The target is RNA 2',3'-cyclic phosphodiesterase from Legionella.

Target sequence: MTSRVFFAIGFPNNIRKKLEEILSILQCSLPQECIKWTSTQNLHITLAFLGNIQQEHIPRLIERSSYELQNSKAFSLQLYRLQLFPTAKKPRIISLEAGPDHVLSQIANHLRQAILDSNYSTETRSFRGHLTLGRLRNPHIAADALHEIKLPTIPTIPITEIHLFESKPGKDQSYYIPLARFPLK

Starting binder sequence: MARRVELTAETLYEMLRIAAERLQRGEPEERRELYRQARFLLRQAAQQRGRWRSAEFAELIREVRRVMRR

Modelled complex:
Amino acid sequence: MTSRVFFAIGFPNNIRKKLEEILSILQCSLPQECIKWTSTQNLHITLAFLGNIQQEHIPRLIERSSYELQNSKAFSLQLYRLQLFPTAKKPRIISLEAGPDHVLSQIANHLRQAILDSNYSTETRSFRGHLTLGRLRNPHIAADALHEIKLPTIPTIPITEIHLFESKPGKDQSYYIPLARFPLK
Amino acid sequence: MARRVELTAETLYEMLRIAAERLQRGEPEERRELYRQARFLLRQAAQQRGRWRSAEFAELIREVRRVMRR
Repeated sequence: MTSRVFFAIGFPNNIRKKLEEILSILQCSLPQECIKWTSTQNLHITLAFLGNIQQEHIPRLIERSSYELQNSKAFSLQLYRLQLFPTAKKPRIISLEAGPDHVLSQIANHLRQAILDSNYSTETRSFRGHLTLGRLRNPHIAADALHEIKLPTIPTIPITEIHLFESKPGKDQSYYIPLARFPLK
Repeated sequence: MARRVELTAETLYEMLRIAAERLQRGEPEERRELYRQARFLLRQAAQQRGRWRSAEFAELIREVRRVMRR
């Protein structure tokens, strides 16, 4: 029996309300038929995706992840500008850039090592932090259209923990079940 | 000093149930890893003892401990 799992940063309620405001602005500014917007409950920043893991291997993954994160520090997350991801030329999603790059990359690399040490494969390309806001149904959205959209300022976000989630299929979008919480120093 | 990972209640229960089943099957080539994982899960349960008041949870913990002693 397997579970589909990933590591991520979630958001507190005050930030979720700000992100809801941003989603409303985007929904008024962009063609609705072209984008499937992420539900507010599903907003997150993925740090490392594992995919399907045997359920009996989850304790090992959690234990190794706790070890890899033991010296990782709490930090202030920054959400920047709108972007088409992974590139403006072949976009799949509309997202907010997330940083600081070096902090997020270090945590992601620790989690990738825990996945490898658990005898699972993971992404090997350089980590790029982002918050998915919506998925493009038709990639006919020009990057210049995003530059014209004015968004309210997002305050920096104190991050004191990392989550392990199970992803389950839902009717409209996947839904996420928390499995474990990893506090940061 | 070191902060500890926290499993959700549902996760801890399910992982203990799986550990008990695997230990009862007595797979000898996995025995060392099974004991290590069971000890990890029991430590997690002990750290969260005040959160688990269900007789079902307490019985599962006793079952894991009993099977580990064999």

All complex structures and effects on binding described here are computed, not measured.

## Q37→N

Q37, in helix 2 of the binder, only grazes target E56 and R60. Shortening it to asparagine gives a far better predicted binder, which becomes the parent sequence. N37 hydrogen-bonds to the target's E56 backbone and rests against P59, while binder I18 gains contact with target Q55 and binder R22 forms a salt bridge with E56. The shorter side chain probably places its amide where the target backbone can use it.

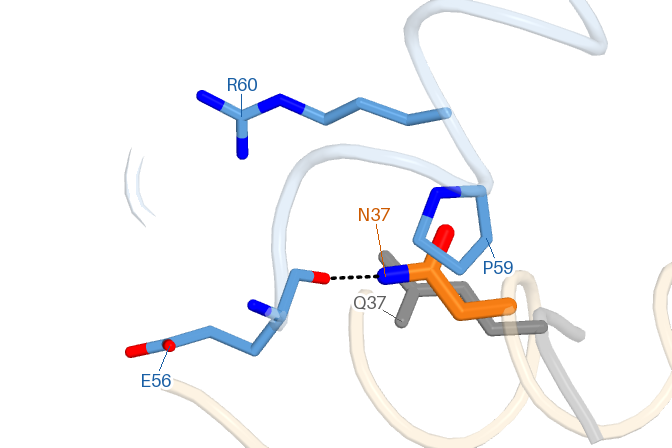
Q37→N, with the old side chain in gray, the new one in orange, and target E56, P59 and R60 in blue. The close-ups each come from a single predicted structure, whose polar contacts are dashed; the text goes by what most predictions agree on, which may be fewer bonds.

## R4→N and M15→Y

Binder loop residue R4 brushes target P183, and M15 in helix 1 lies against target I58 and P59. The modelled interaction gets weaker, so the parent sequence stands. N4 makes only glancing contacts with target S66, F182 and P183, while Y15 keeps the methionine's partners and adds Q55. These contacts do not explain the loss, and neither mutation can be blamed alone.

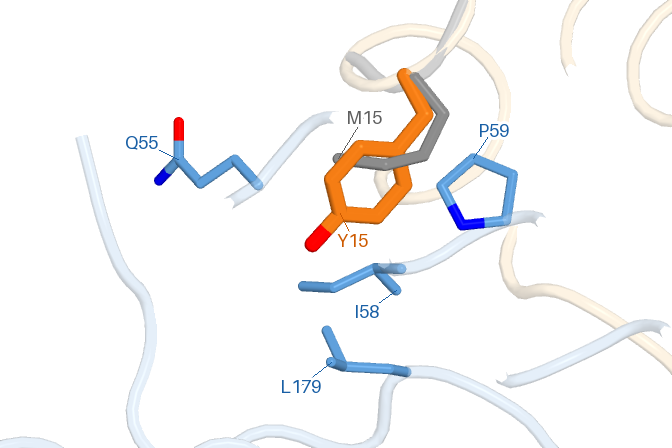
M15→Y beside target Q55, I58, P59 and L179.

## T8→S and T11→A

Binder T8 touches target P178 and shares a backbone hydrogen bond with L179. T11, in helix 1, contacts target L179 and bonds to its backbone. Together the mutations are predicted to be advantageous and are carried forward. S8 keeps the L179 bond and adds one to the P178 backbone, A11 retains only the packing, and binder M15 now reaches target I62. Removing two branched side chains may let this segment settle more closely.

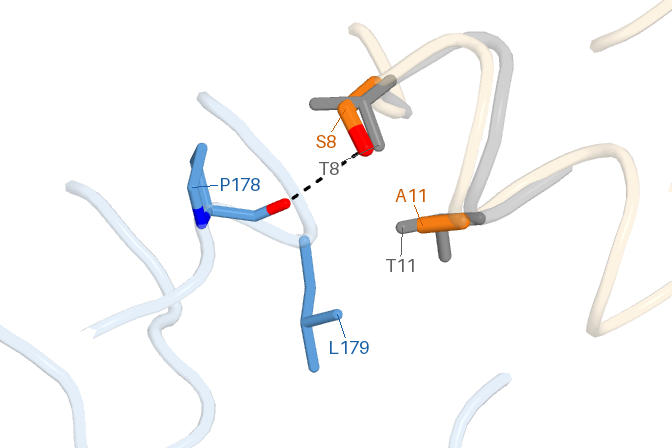
T8→S and T11→A with target P178 and L179.

## A2→H and E10→P

Neither A2 in the binder's loop nor E10 in helix 1 has a stable target contact. The pair is predicted to be tolerated, without benefit, and is not kept. H2 just reaches target Q70 and P10 finds no partner, suggesting that both positions are peripheral.

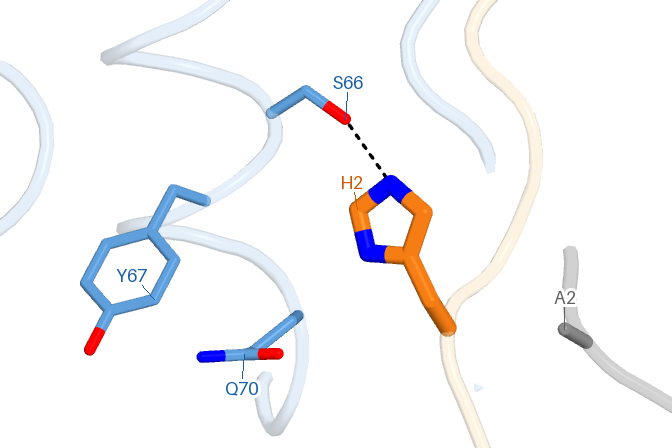
A2→H near target S66, Y67 and Q70, with the old binder superimposed on the new pose.

## R4→K and N37→M

Binder R4 lightly touches target R181 and P183. N37 sits against target P59 and, in this parent sequence, hydrogen-bonds to the backbones of E56 and R60. The mutant is a much poorer predicted binder and is discarded. K4 remains marginal, while M37 contacts E56 and P59 without either hydrogen bond, and binder V5, M15 and I18 each lose a contact. Loss of the amide is the likelier cause, although the mutations are not separated.

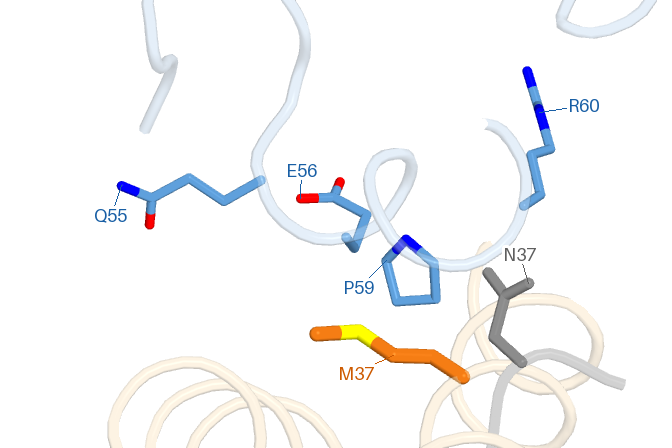
N37→M among target Q55, E56, P59 and R60.

## M15→Y and Q44→I

Binder M15 covers target I58, P59 and I62, whereas Q44 in helix 2 has no lasting contact. The modelled interaction gets stronger, and both mutations enter the parent sequence. Y15 lies on I58 and P59, and I44 stays off the target. Binder L7 gains target A180, while binder R43 loses a salt bridge to target E63. Because Y15 also appeared in a poorer mutant, its effect may depend on the surrounding sequence, or the gain may come from I44.

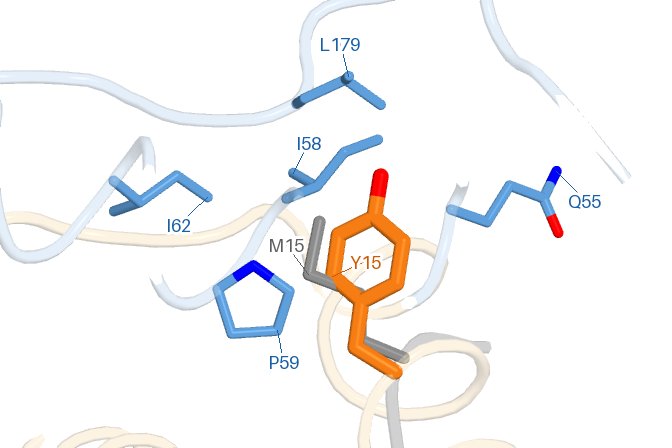
M15→Y with target Q55, I58, P59, I62 and L179.

## R3→Q and F40→N

Binder R3 leans on target K185, and the F40 ring in helix 2 spans target P59, I62 and E63. This combination is predicted to be severely damaging and is dropped. Q3 shifts to target P183 and L184, and N40 scarcely reaches E63. A small polar residue probably cannot replace the ring's broad nonpolar contact, though Q3 may contribute to the loss.

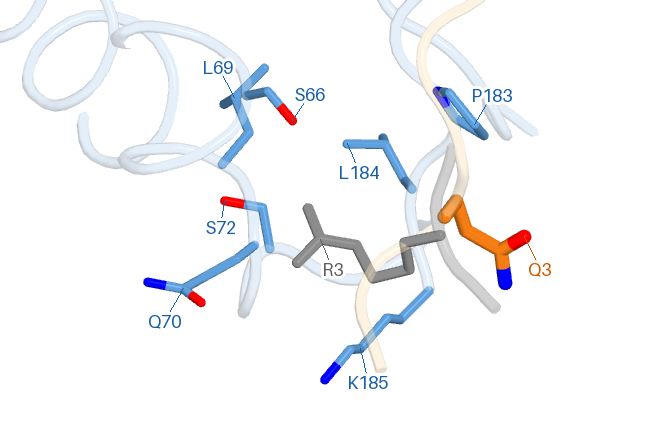
R3→Q with nearby target residues, including P183, L184 and K185.

## R22→K and R43→A

Binder R22, in helix 1, forms a salt bridge with target E56, while R43 in helix 2 only skims target E63. Predicted binding is essentially unchanged, and the parent sequence is retained. K22 preserves both the bridge and the packing against E56, and A43 has no stable contact, so little appears to be given up.

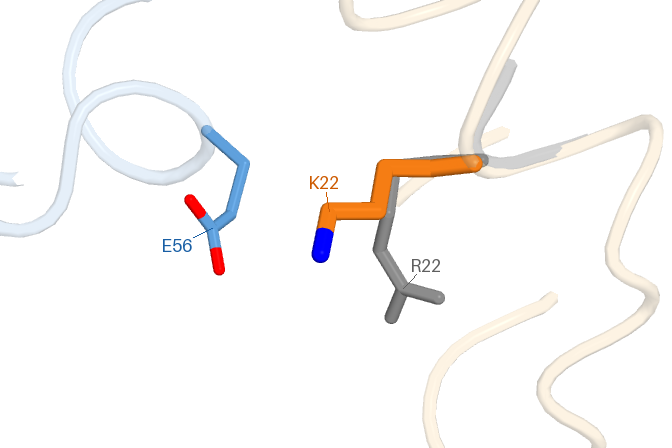
R22→K opposite target E56.

## E33→W

Binder E33, in helix 2, pairs its charge with target R60. Tryptophan is predicted to be tolerated but is not adopted. W33 lies against target E56 and H57, and this new packing may offset the lost salt bridge.

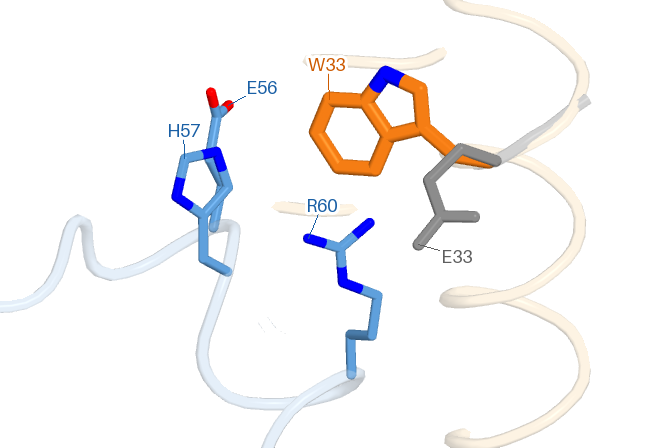
E33→W next to target E56, H57 and R60.

## Y15→F and R22→F

Binder Y15 contacts target I58 and P59, and R22 holds its salt bridge to target E56. The mutant is neither a better nor a poorer predicted binder and is set aside. F15 keeps both contacts and adds target L179, while F22 touches E56 without a charge pair. Neither the tyrosine hydroxyl nor the bridge seems essential, although opposing effects could cancel.

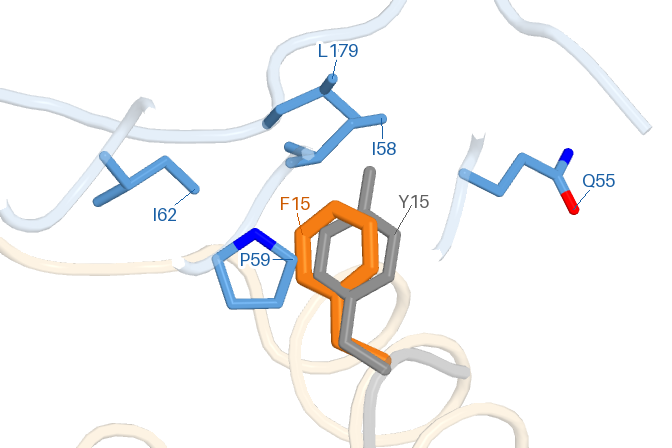
Y15→F with target Q55, I58, P59, I62 and L179.

## R3→Y, V5→W and F40→K

In the binder's loop, R3 touches target K185 and V5 nestles among target I62, S66 and F182. Binder F40 covers target P59, I62 and E63. The modelled interaction gets far weaker, and the mutant is rejected. It cannot be placed reliably on the target, so its contacts are unknown. Crowding by W5 and a charge replacing the F40 ring are both plausible causes.

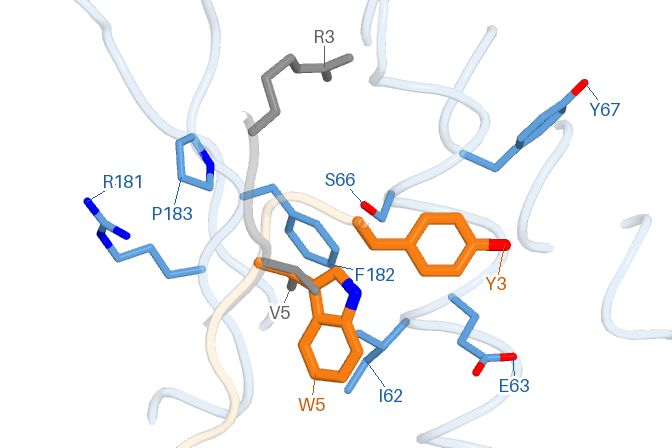
V5→W and R3→Y with target residues including I62, E63, S66 and F182.

## E6→K

Binder loop residue E6 engages target R181 through packing, a salt bridge and a hydrogen bond between the backbones. Reversing the charge leaves predicted binding about level, and E6 stays. K6 loses the bridge but keeps the other interactions, which suggests that backbone pairing matters more here than charge.

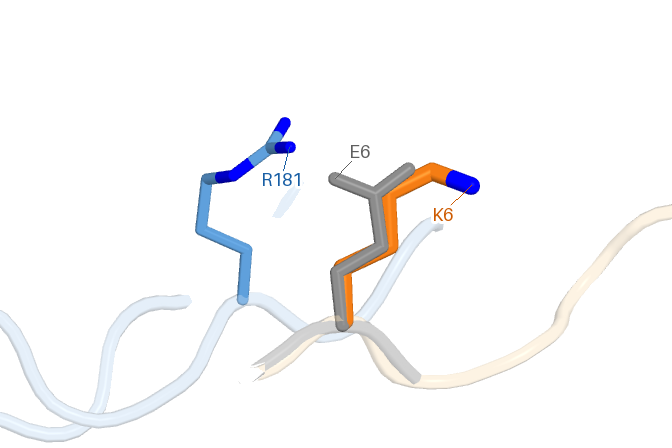
E6→K alongside target R181.

## L7→F and N37→Y

Binder L7 reaches from the loop to target I62 and A180, and N37 rests on target P59. With both replaced, the mutant is a far poorer predicted binder and is not retained. No dependable binding arrangement emerges. One or both sites may lack room for an aromatic ring, consistent with the shortest residue tried faring best at position 37.

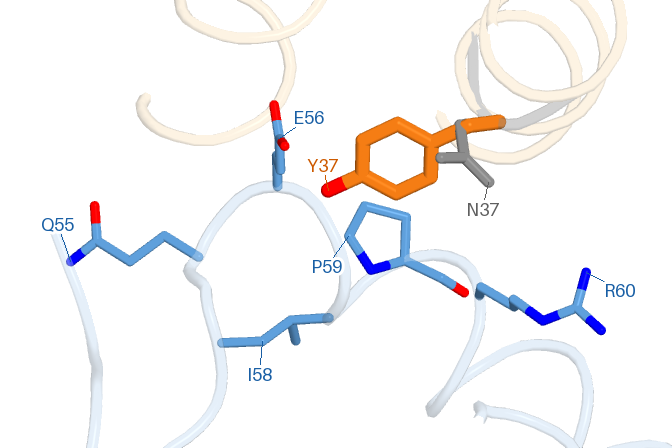
N37→Y near target Q55, E56, I58, P59 and R60, with the mutant superimposed on the earlier design's pose.

## R3→Y, R4→K and E33→M

Binder R3 contacts target K185, R4 grazes target R181 and P183, and E33 forms a salt bridge with target R60. The result is a better predicted binder and the new parent sequence. Y3 lies against target E63 and hydrogen-bonds to it, K4 settles on P183, and M33 contacts target H57 and R60. Binder N37 also regains a bond to the R60 backbone that the preceding parent sequence lacked. The benefit may be spread across these contacts, as no mutation is isolated.

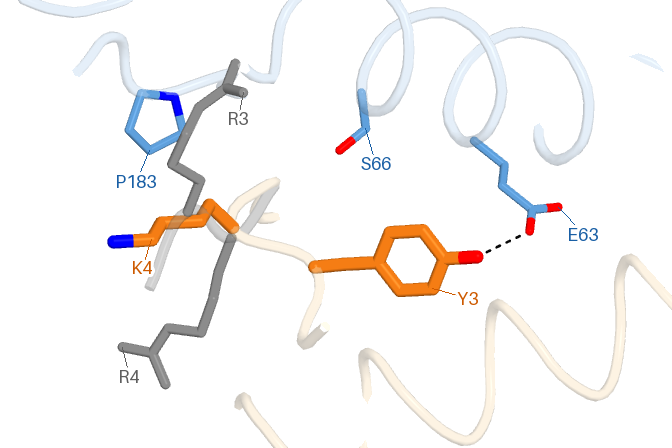
R3→Y and R4→K with target E63, S66 and P183, the old binder overlaid on the new pose.

## Y3→R, A11→V and F40→A

Binder Y3 bonds to target E63, A11 touches target L179, and F40 spans target P59, I62 and E63. These mutations are predicted to be highly damaging, and none is kept. R3 moves to target P183, V11 still meets L179, and A40 reaches only P59 and R60. Binder S8 also loses its hydrogen bonds to the target strand. Every mutant lacking F40 fares badly, which implicates the ring, but each carries other mutations too.

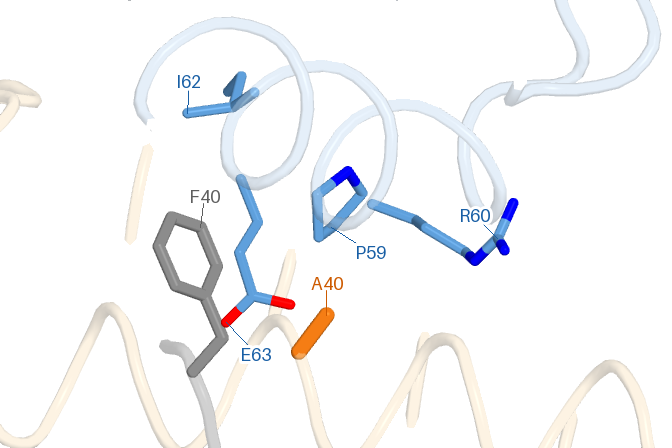
F40→A facing target P59, R60, I62 and E63.

## A2→H and Y35→R

Binder A2 and the helix 2 residue Y35 make no persistent contact with the target. The modelled interaction holds steady, and the parent sequence is unchanged. H2 and R35 likewise stay out of the interface, which probably explains the lack of effect.

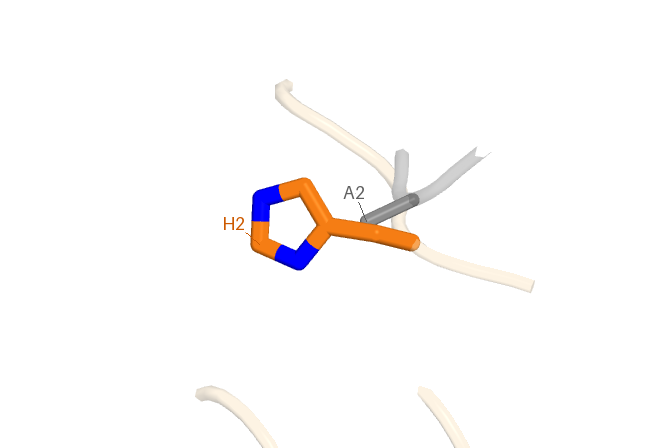
A2→H, with no target residue near enough to be shown.

## L41→Y

Binder L41, in helix 2, sits against target P59. Tyrosine alone makes the modelled interaction much weaker, so leucine remains. Y41 still touches P59, but contacts shift elsewhere. Despite some gains, binder V5 loses target S66 and binder L7 loses target I62 and A180. The larger ring probably disturbs how the loop seats on the target.

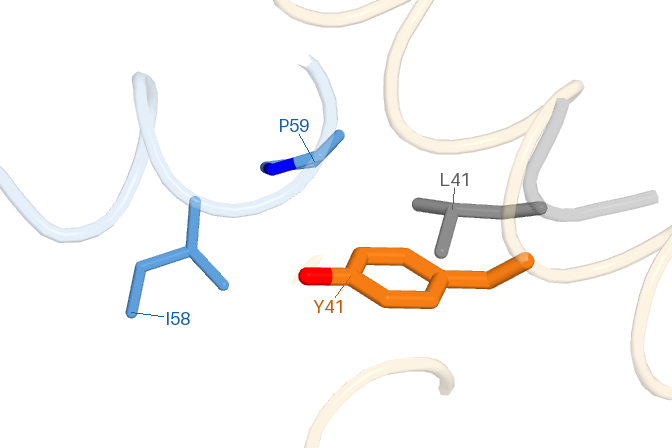
L41→Y beside target I58 and P59.

## K4→N and R22→H

Binder K4 rests on target P183, and R22 forms its salt bridge with target E56. The pair is predicted to be tolerated and is not carried forward. N4 keeps the contact and adds a hydrogen bond to the P183 backbone, while H22 touches E56 without the bridge. Both positions appear permissive in this background.

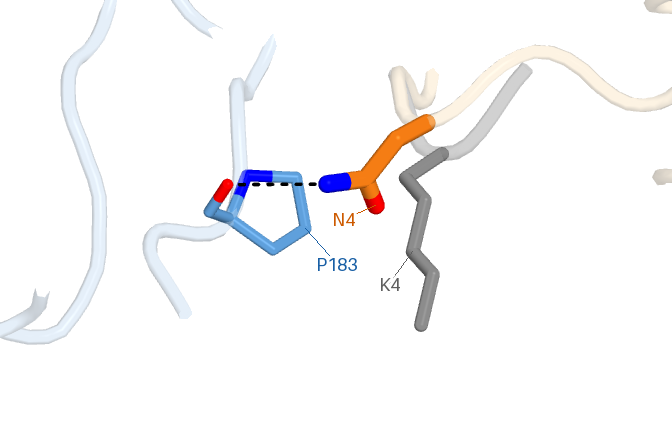
K4→N next to target P183.

## Final design and target preferences

The best design is the mutant that introduced R3→Y, R4→K and E33→M, and it also carries T8→S, T11→A, M15→Y, Q37→N and Q44→I. It is a far better predicted binder than the starting sequence, with a confidently modelled interface.

Final sequence: MAYKVELSAEALYEYLRIAAERLQRGEPEERRMLYRNARFLLRIAAQQRGRWRSAEFAELIREVRRVMRR

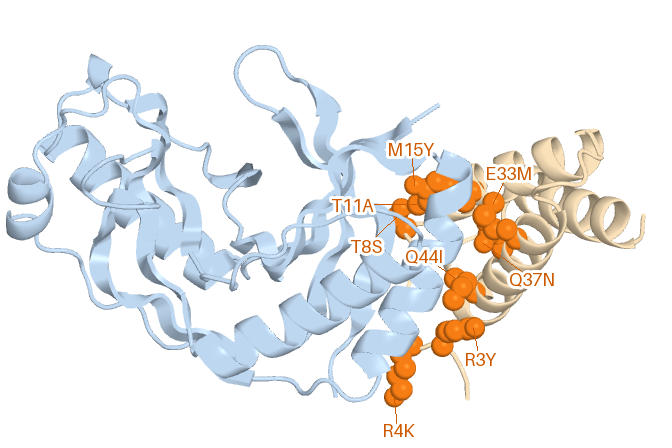
The final complex, with the target in pale blue, the binder in pale orange, and side chains that differ from the start as orange spheres.

The predictions favor a binder that covers the target helix around I58, P59 and I62 with closely fitting nonpolar groups: phenylalanine at binder position 40, leucine at 41 and 7, valine at 5, and tyrosine or phenylalanine at 15. The clearest single gain is asparagine at 37, a short amide that reaches the target backbone. Along the target's P178–P183 strand, the models favor backbone hydrogen bonds from binder positions 6 and 8, with small residues at 8 and 11. Binder Y3, K4 and M33 are favored as a group, whereas the salt bridges from positions 6, 22 and 33 appear replaceable.

The predictions disfavor tyrosine at binder position 41. On the less direct evidence of combined mutations, they also argue against removing the ring at 40, enlarging residue 37, or placing bulky aromatics at 5 or 7.